# Designing an antibody Fv against a YcfA family protein

The target is a YcfA family protein from Pseudomonadota, or possibly one domain of it. The site spans several strands and an adjoining loop.

Target sequence: MYRVYKRYMNSADLIRELKKAGWMEVRSRGSHHIFRHPDHGHSVTVPHPKKGLGKGLVAAIRKQAGLK

Starting Fv: VH: QVQLQESGPGLVKPSQTLSLTCSFSGFSLSTFLTGVGWIRQPSGKGLEWLAHIYDDDEKFYNPSLKSRLTISKDTSKNQVSLKITSVTAADTAVYFCARLDENKAKFDSWGQGTLVTVSS VL: DIQMTQSTSSLSASVGDRVTITCRASQSIYKFLNWYQQKPGKAVKLLIYWANYLQSGVPSRFSGSGSGTDYTLTISSLQQEDFATYFCQQTYSGAYTFGQGTKLEIK

Structure prediction before any mutation:
């Protein structure tokens, strides 16, 4: 039960998932890292480094990136 | 609606510094992922990107001109400035400023341009 | 520094024609390629961004395609108002370089 809630709480894990899906980091501005993908008509921004990302933010970033 | 207007000296003597100002309305450089860039076009020639500045004050310069270029912004006045030092006749051009949408990496609204002539 | 080449400096066509303008990058730019239209006396207009996305307010007769180093702008049925110079621009690297332009002239 407790192990289910550890997924995607770390910004590094979310970034790894984005890179596996073909997103490329193009710039960082402070703690915000900007990613682009040629088949998506927008950028995605991830706060990093961050030990814990809120579930709402993770869900929003995944939706922007076309992940489930 | 987004509007940008360039202003400059019209005529500059060789070796002097060219100063340009972009005044804009309908957007702000306090807005996330927003920038303003400068592009020039010598008569009968193509477009040459010079520099751009983002809302977080990060700046990018054309490497072939970088030593002569300075870009800056005044967010409260909705202005972006460009300086080009040690000008020559090769700097004679129409100078444009344009809004940079960083989210999509595009110059999506342009000013009409201002002619600057470098002549003795 | 990524160089952008538009090998055709001028092109003549008639109203109603299908027109294709090409642009080649010196290295792969992964579809980070914009197209702009310039008419005398008018502000430069963005047409296409990221190879194939149509900018809001641009007529659907304009389209873009390509990948890697080779990109095209297509006008499916040329109109009188399409007489202009067209520039490609890469936005993959920080130098944001433009092609030399292709002037489209009406016969």
């Amino acid at each position: 039960m407790y192990r289910v809630y550890k997924r995607y709480m770390n910004s590094a894990d979310l970034i790894r998932e984005l890179k596996k899906a073909g997103w490329m980091e193009v710039r960082s501005r402070g703690s915000h890292h900007i990613f682009r993908h040629p088949d998506h008509g927008h950028s995605v921004t991830v706060p990093h480094p961050k030990k814990g990302l809120g579930k709402g933010l993770v869900a929003a970033i995944r939706k922007q990136a076309g992940l489930k | 609606q987004v509007q940008l207007q360039e202003s400059g000296p019209g005529l500059v003597k060789p070796s002097q510094t060219l100063s340009l100002t972009c005044s804009f309305s309908g957007f702000s450089l306090s807005t996330f992922l927003t920038g303003v860039g400068w592009i020039r076009q010598p008569s009968g020639k193509g477009l040459e990107w010079l520099a751009h500045i983002y809302d977080d004050d990060e700046k990018f310069y054309n490497p072939s001109l970088k030593s002569r270029l300075t870009i800056s912004k005044d967010t409260s006045k909705n202005q972006v400035s460009l300086k080009i030092t040690s000008v020559t006749a090769a700097d004679t051009a129409v100078y444009f400023c344009a809004r940079l949408d960083e989210n999509k990496a595009k110059f999506d609204s342009w000013g009409q341009g201002t002619l600057v002539t470098v002549s003795s | 520094d990524i160089q952008m080449t538009q090998s055709t400096s001028s092109l003549s066509a008639s109203v109603g024609d299908r027109v294709t303008i090409t642009c080649r990058a010196s290295q792969s730019i992964y579809k980070f390629l914009n197209w702009y239209q310039q008419k005398p006396g008018k502000a430069v207009k963005l047409l296409i961004y990221w190879a194939n996305y149509l900018q809001s307010g641009v007529p659907s007769r304009f389209s873009g395609s390509g990948s890697g180093t080779d990109y095209t702008l297509t006008i499916s049925s040329l109109q009188q108002e399409d007489f202009a110079t067209y520039f490609c621009q890469q936005t993959y690297s920080g130098a944001y370089t433009f092609g030399q332009g292709t002037k489209l002239e009406i016969k």

Numbering runs sequentially along each chain. Antibody residues are marked VH or VL, and unmarked residues are the target's. The strands supply M24, V26 to R29, I34, R36, S43 and T45, and the loop runs from H37 to H42. All structures and outcomes here are computed, with no experiment behind them.

## The loop and the arginine strand

Variant 1 is VL Y53F. The tyrosine rests against G41 and hydrogen-bonds to the backbone of D39 and G41. In the model, does the change tighten or loosen the complex?

Result: The modelled complex tightens, making this the current lead. VL F53 lies against D39 and G41, while VL W50 trades contact with H40 for P38. The hydroxyl's hydrogen bonds may not have repaid the cost of shedding water.

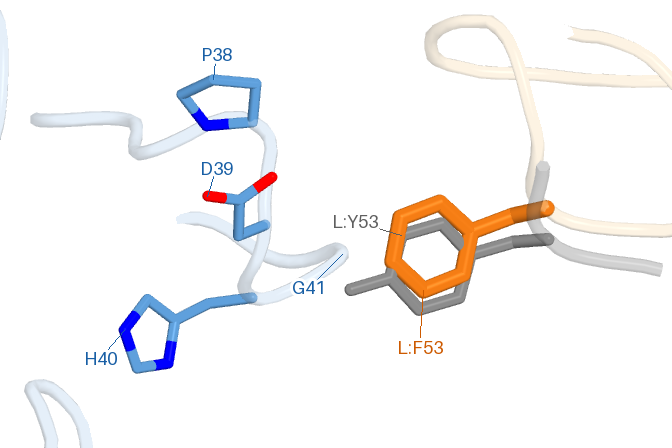
VL Y53F beside P38, D39, H40 and G41, with the old side chain gray, the new one orange and target residues blue. Each close-up shows one of several predicted models, with close polar atoms joined by dashes; only those that persist from model to model count as bonds in the text.

Variant 2 is VH L33I/VL Y96T. The leucine contacts I34, and the tyrosine grazes R36. Is the predicted binder better than the current lead, worse or equivalent?

Result: Far worse, with no reliable predicted complex. Isoleucine branches nearer the backbone and may fit poorly, or the lost ring may support neighboring antibody loops. Either change could be responsible.

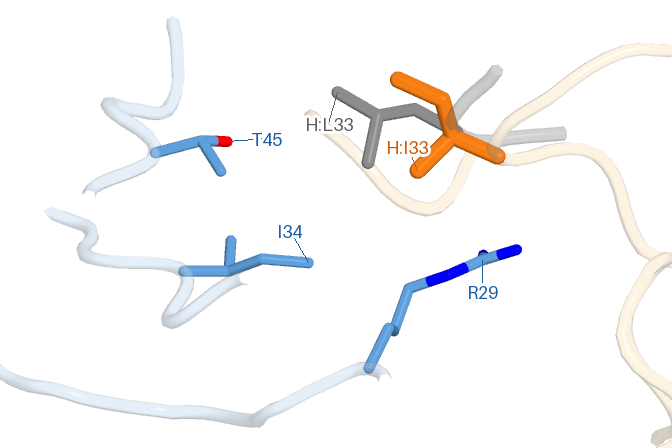
VH L33I with R29, I34 and T45.

Variant 3 is VH Y54W/VH D56W. The tyrosine leans on R27, and the aspartate forms salt bridges with R27 and R29. Would this be a step backward?

Result: Yes, predicted binding worsens sharply, and the antibody's placement becomes uncertain. Losing a negative charge beside the arginines is a plausible cause, as is crowding by the bulky indole rings.

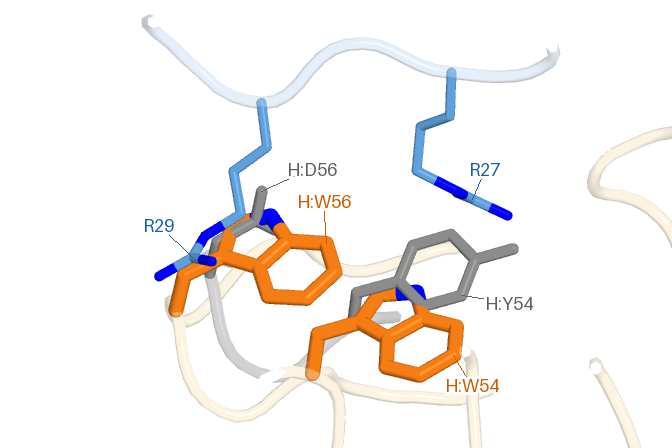
VH Y54W/VH D56W with R27 and R29.

## The surface around P38

Variant 4 is VL K31I. The lysine lies along P38 and forms a salt bridge with D39. Is the expected effect on affinity positive, negative or null?

Result: Strongly negative in the prediction, which finds no dependable binding mode. Isoleucine offers hydrocarbon but lacks lysine's reach and charge, suggesting that pairing with D39 matters.

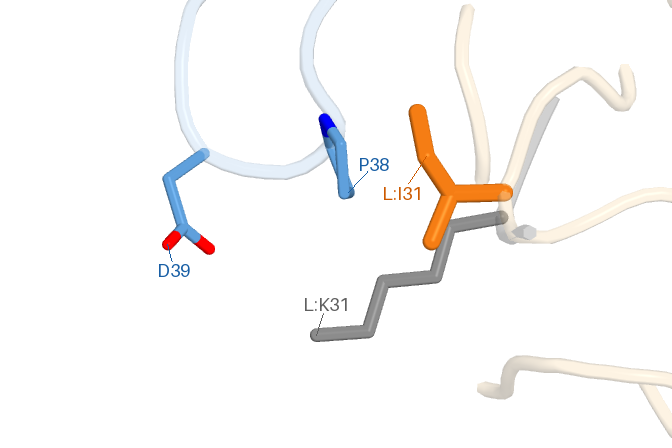
VL K31I beside P38 and D39.

Variant 5 is VH D55N/VL F32V. The aspartate pairs with R29, while the phenylalanine nestles among M24, R36, H37 and P38. Does the modelled complex tighten or loosen?

Result: It loosens greatly, leaving no trustworthy modelled contacts. Asparagine keeps the shape but drops the charge, and valine cannot fill a ring's space. Either loss could account for this.

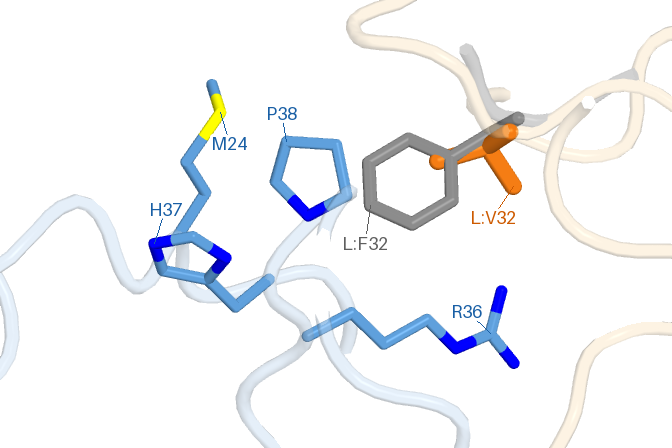
VL F32V among M24, R36, H37 and P38.

Variant 6 is VL F32Y, which adds a hydroxyl to that same ring beside M24 and R36 to P38. Better binder, worse or equivalent?

Result: A far worse predicted binder, with no settled position on the target. The niche probably lacks room, or a hydrogen-bond partner, for the extra oxygen.

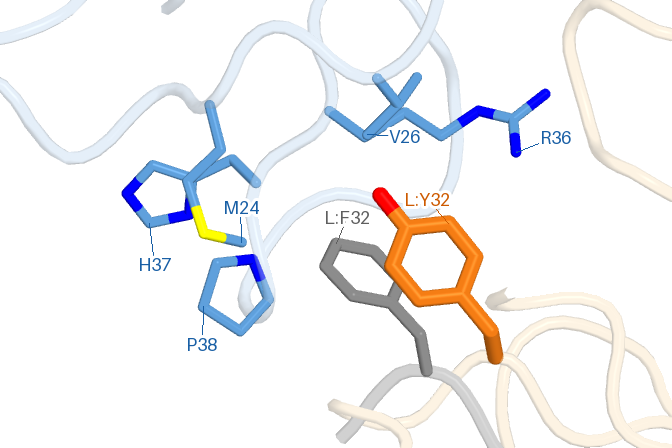
VL F32Y among M24, V26, R36, H37 and P38.

Variant 7 is VH D56Q/VL K31W. The aspartate bridges to R27 and R29, and the lysine touches P38 and pairs with D39. Would this set the binder back?

Result: Yes, a long way in the model, which yields no convincing complex. Both changes remove a charge that complements the target. This echoes variants 3 and 4, although the aspartate's share is not isolated.

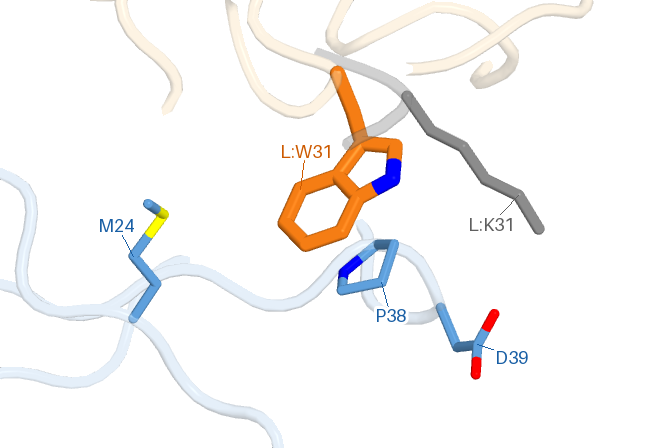
VL K31W with M24, P38 and D39.

## Across the strands and loop

Variant 8 is VH E102P/VL F53K. In the current lead, the glutamate pairs with R27 and R29 and has a backbone hydrogen bond to R36. The phenylalanine covers D39 and G41. Positive, negative or null for affinity?

Result: Heavily negative, as computed, and the new contacts are uncertain. Proline removes both the acid and the backbone NH, and may distort CDR-H3. Lysine may also be a poor substitute for a flat ring.

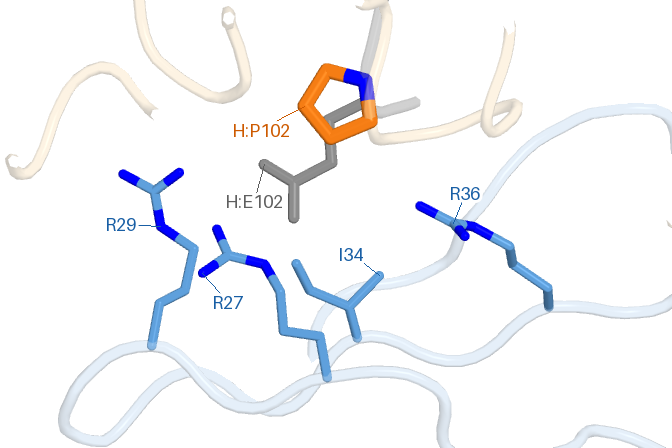
VH E102P with R27, R29, I34 and R36.

Variant 9 is VH L33Y/VH D55Y. The leucine meets I34, and the aspartate forms a salt bridge with R29. Do these tyrosines tighten or loosen the modelled complex?

Result: They loosen it severely, and the model cannot place the antibody reliably. The rings may be too bulky here, and R29 loses an acidic partner, as in variant 5.

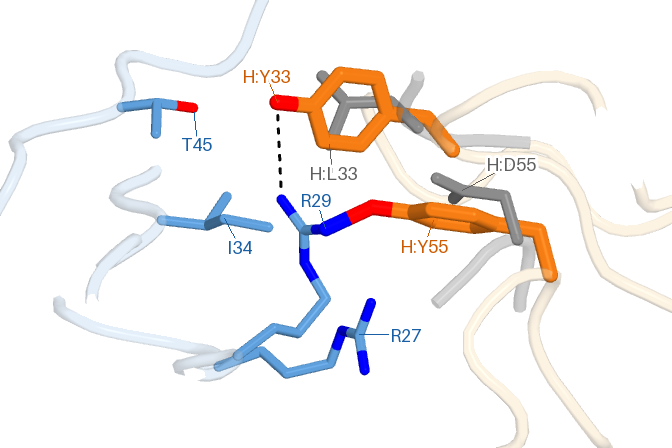
VH L33Y/VH D55Y with R27, R29, I34 and T45.

Variant 10 is VH A105P/VL F53S. The alanine only brushes R36, while the phenylalanine rests on D39 and G41. Is this binder better, worse or equivalent?

Result: Much worse by prediction, without a credible bound arrangement. Serine probably covers too little of the target's loop, though proline could also bend CDR-H3 out of shape.

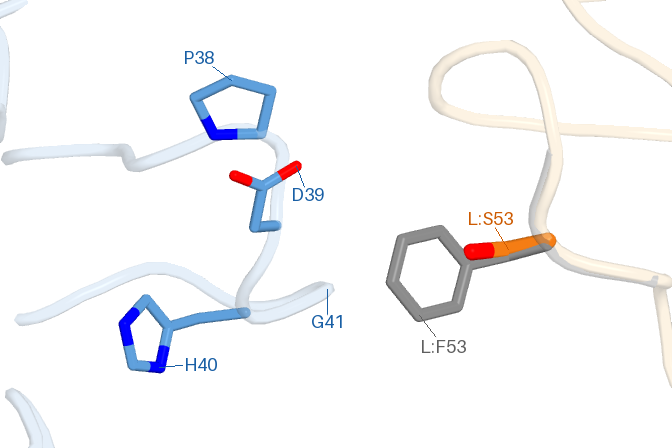
VL F53S beside P38, D39, H40 and G41.

## Around I34, M24 and R29

Variant 11 is VH L33M/VL Y30N. The leucine contacts I34, and the tyrosine contacts M24. Would this be a step backward?

Result: No, it is a predicted step forward, and both changes join the current lead. VH M33 keeps the I34 contact, VL N30 meets P38, and VL Y92 takes over at M24. Flexible, unbranched methionine may fit more easily than isoleucine or tyrosine, but none is tested alone.

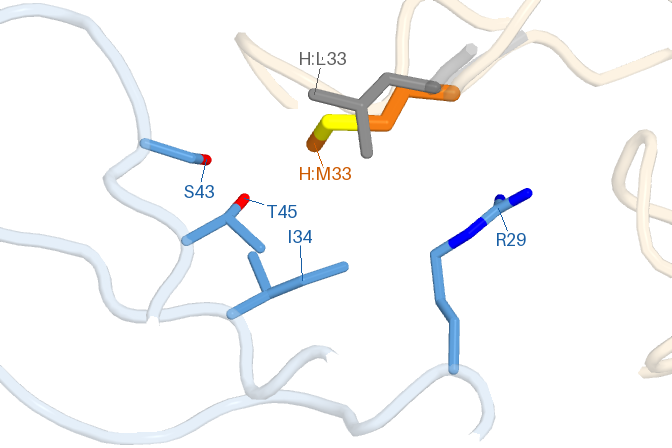
VH L33M with R29, I34, S43 and T45.

Variant 12 is VH F32Y/VL G94L. The phenylalanine lies against R29, and the glycine makes no consistent contact. Is the effect on affinity positive, negative or null?

Result: Positive in the prediction, so both changes are kept. VH Y32 stays against R29, and VL L94 reaches R27. The added packing against arginine is a plausible source of the gain, though the hydroxyl may contribute.

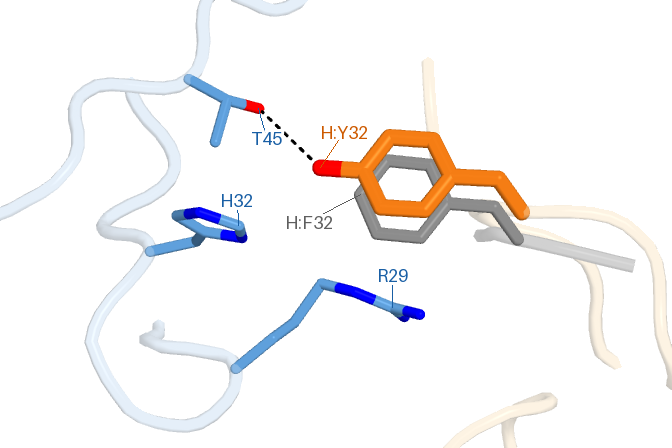
VH F32Y with the target's R29, H32 and T45.

Variant 13 is VH E102I/VL Y92V. The glutamate pairs with R27 and R29 and has a backbone hydrogen bond to R36, while the tyrosine now covers M24. Does the computed complex tighten or loosen?

Result: It loosens drastically, with no dependable computed structure. As in variant 8, the arginines lose an acid, but the smaller valine may also leave M24 uncovered.

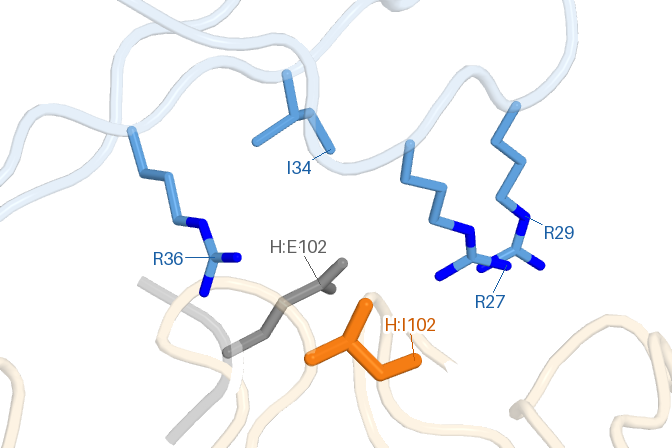
VH E102I with R27, R29, I34 and R36.

## Around D39, S43 and R27

Variant 14 is VL K31Y/VL F53M. The lysine contacts P38 and pairs with D39, and the phenylalanine now spans D39, H40 and G41. Better binder, worse or equivalent?

Result: Far worse in the model, which leaves the binding mode unresolved. Every replacement tried for VL K31 forfeits the salt bridge and fares badly, suggesting a shared cause. Losing the ring may add to it.

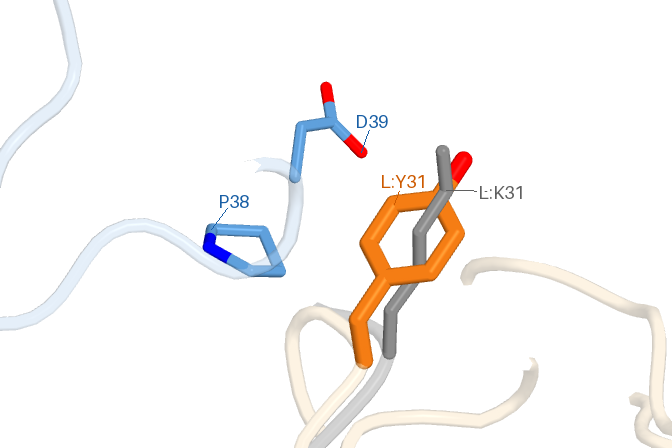
VL K31Y beside P38 and D39.

Variant 15 is VH E58G/VH N103D. The glutamate forms a salt bridge with R27, and the asparagine is hydrogen-bonded to S43 through backbone atoms. Would this set the binder back?

Result: No, predicted binding improves, and both changes enter the current lead. VH G58 only skims R27, while VH D103 keeps the S43 bonds and rests against H42. The lost bridge may be dispensable because VH D56 and VH E102 already serve R27. The contacts do not settle which change helps.

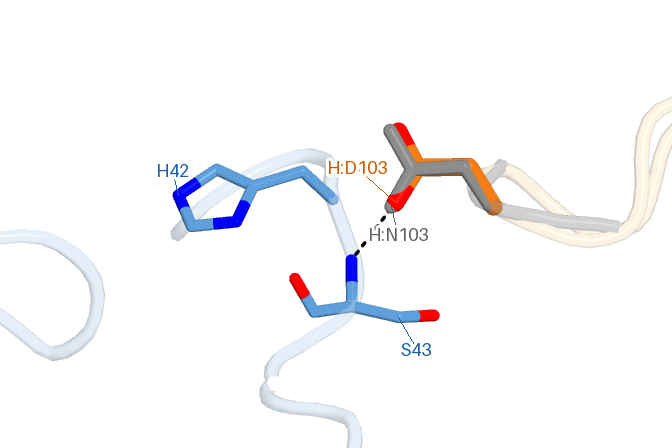
VH N103D beside H42 and S43.

Variant 16 is VH Y54D/VH F60E. Both original rings lie against R27. Is the expected effect on affinity positive, negative or null?

Result: Strongly negative, with no reliable predicted complex. Aromatic rings suit arginine's flat, charged tip and hydrocarbon stem. Further acids probably sacrifice that packing and may repel those already nearby.

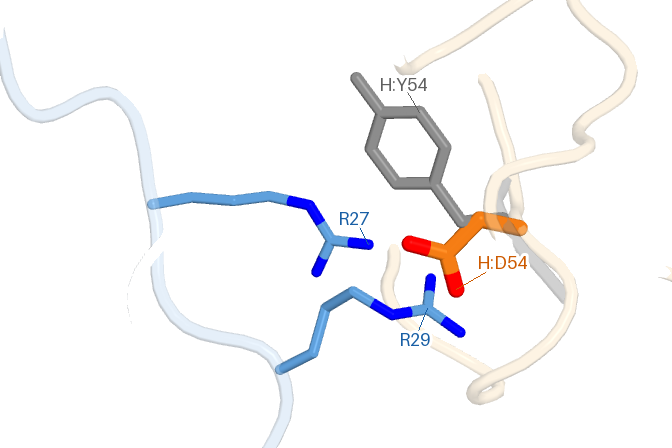
VH Y54D with R27 and R29.

## The whole interface

The best design is variant 15, predicted to be far better than the start. It carries VH F32Y/L33M/E58G/N103D and VL Y30N/Y53F/G94L.

Final Fv: VH: QVQLQESGPGLVKPSQTLSLTCSFSGFSLSTYMTGVGWIRQPSGKGLEWLAHIYDDDGKFYNPSLKSRLTISKDTSKNQVSLKITSVTAADTAVYFCARLDEDKAKFDSWGQGTLVTVSS VL: DIQMTQSTSSLSASVGDRVTITCRASQSINKFLNWYQQKPGKAVKLLIYWANFLQSGVPSRFSGSGSGTDYTLTISSLQQEDFATYFCQQTYSLAYTFGQGTKLEIK

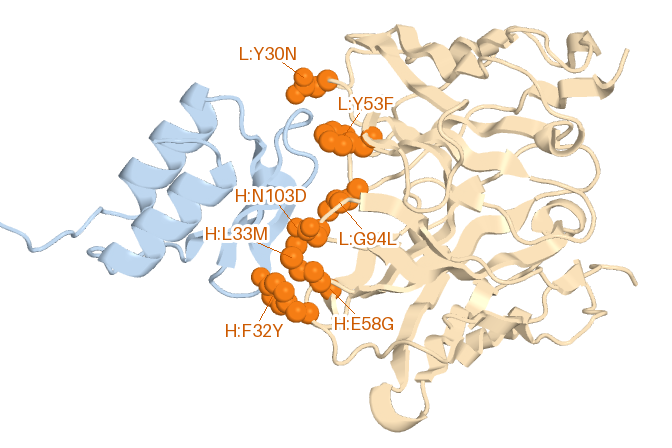
The final complex, with the target pale blue, the antibody pale orange and side chains that differ from the start as orange spheres.

At R27 and R29, the predictions favor a mixture of charge and packing: acids at VH 55, 56 and 102, rings at VH 32, 54 and 60, and leucine at VL 94. Nearby in the final model, VH Y32 hydrogen-bonds to T45, flexible VH M33 meets I34, and VH D103 holds S43 through backbone hydrogen bonds.

Along the loop, they favor lysine at VL 31 opposite D39, and phenylalanine over tyrosine at VL 32 and VL 53. These preferences have the clearest support, since each is tested by a single change. VL W50 and VL N30 also contact the loop, and VL Y92 covers M24.

The predictions disfavor removing the charged partners, although the acid at VH 58 appears dispensable alongside VH N103D. Variants that put proline in CDR-H3, crowd CDR-H2 with larger rings, or replace the favored aromatics with small or charged side chains also fare badly, though that evidence comes from paired changes.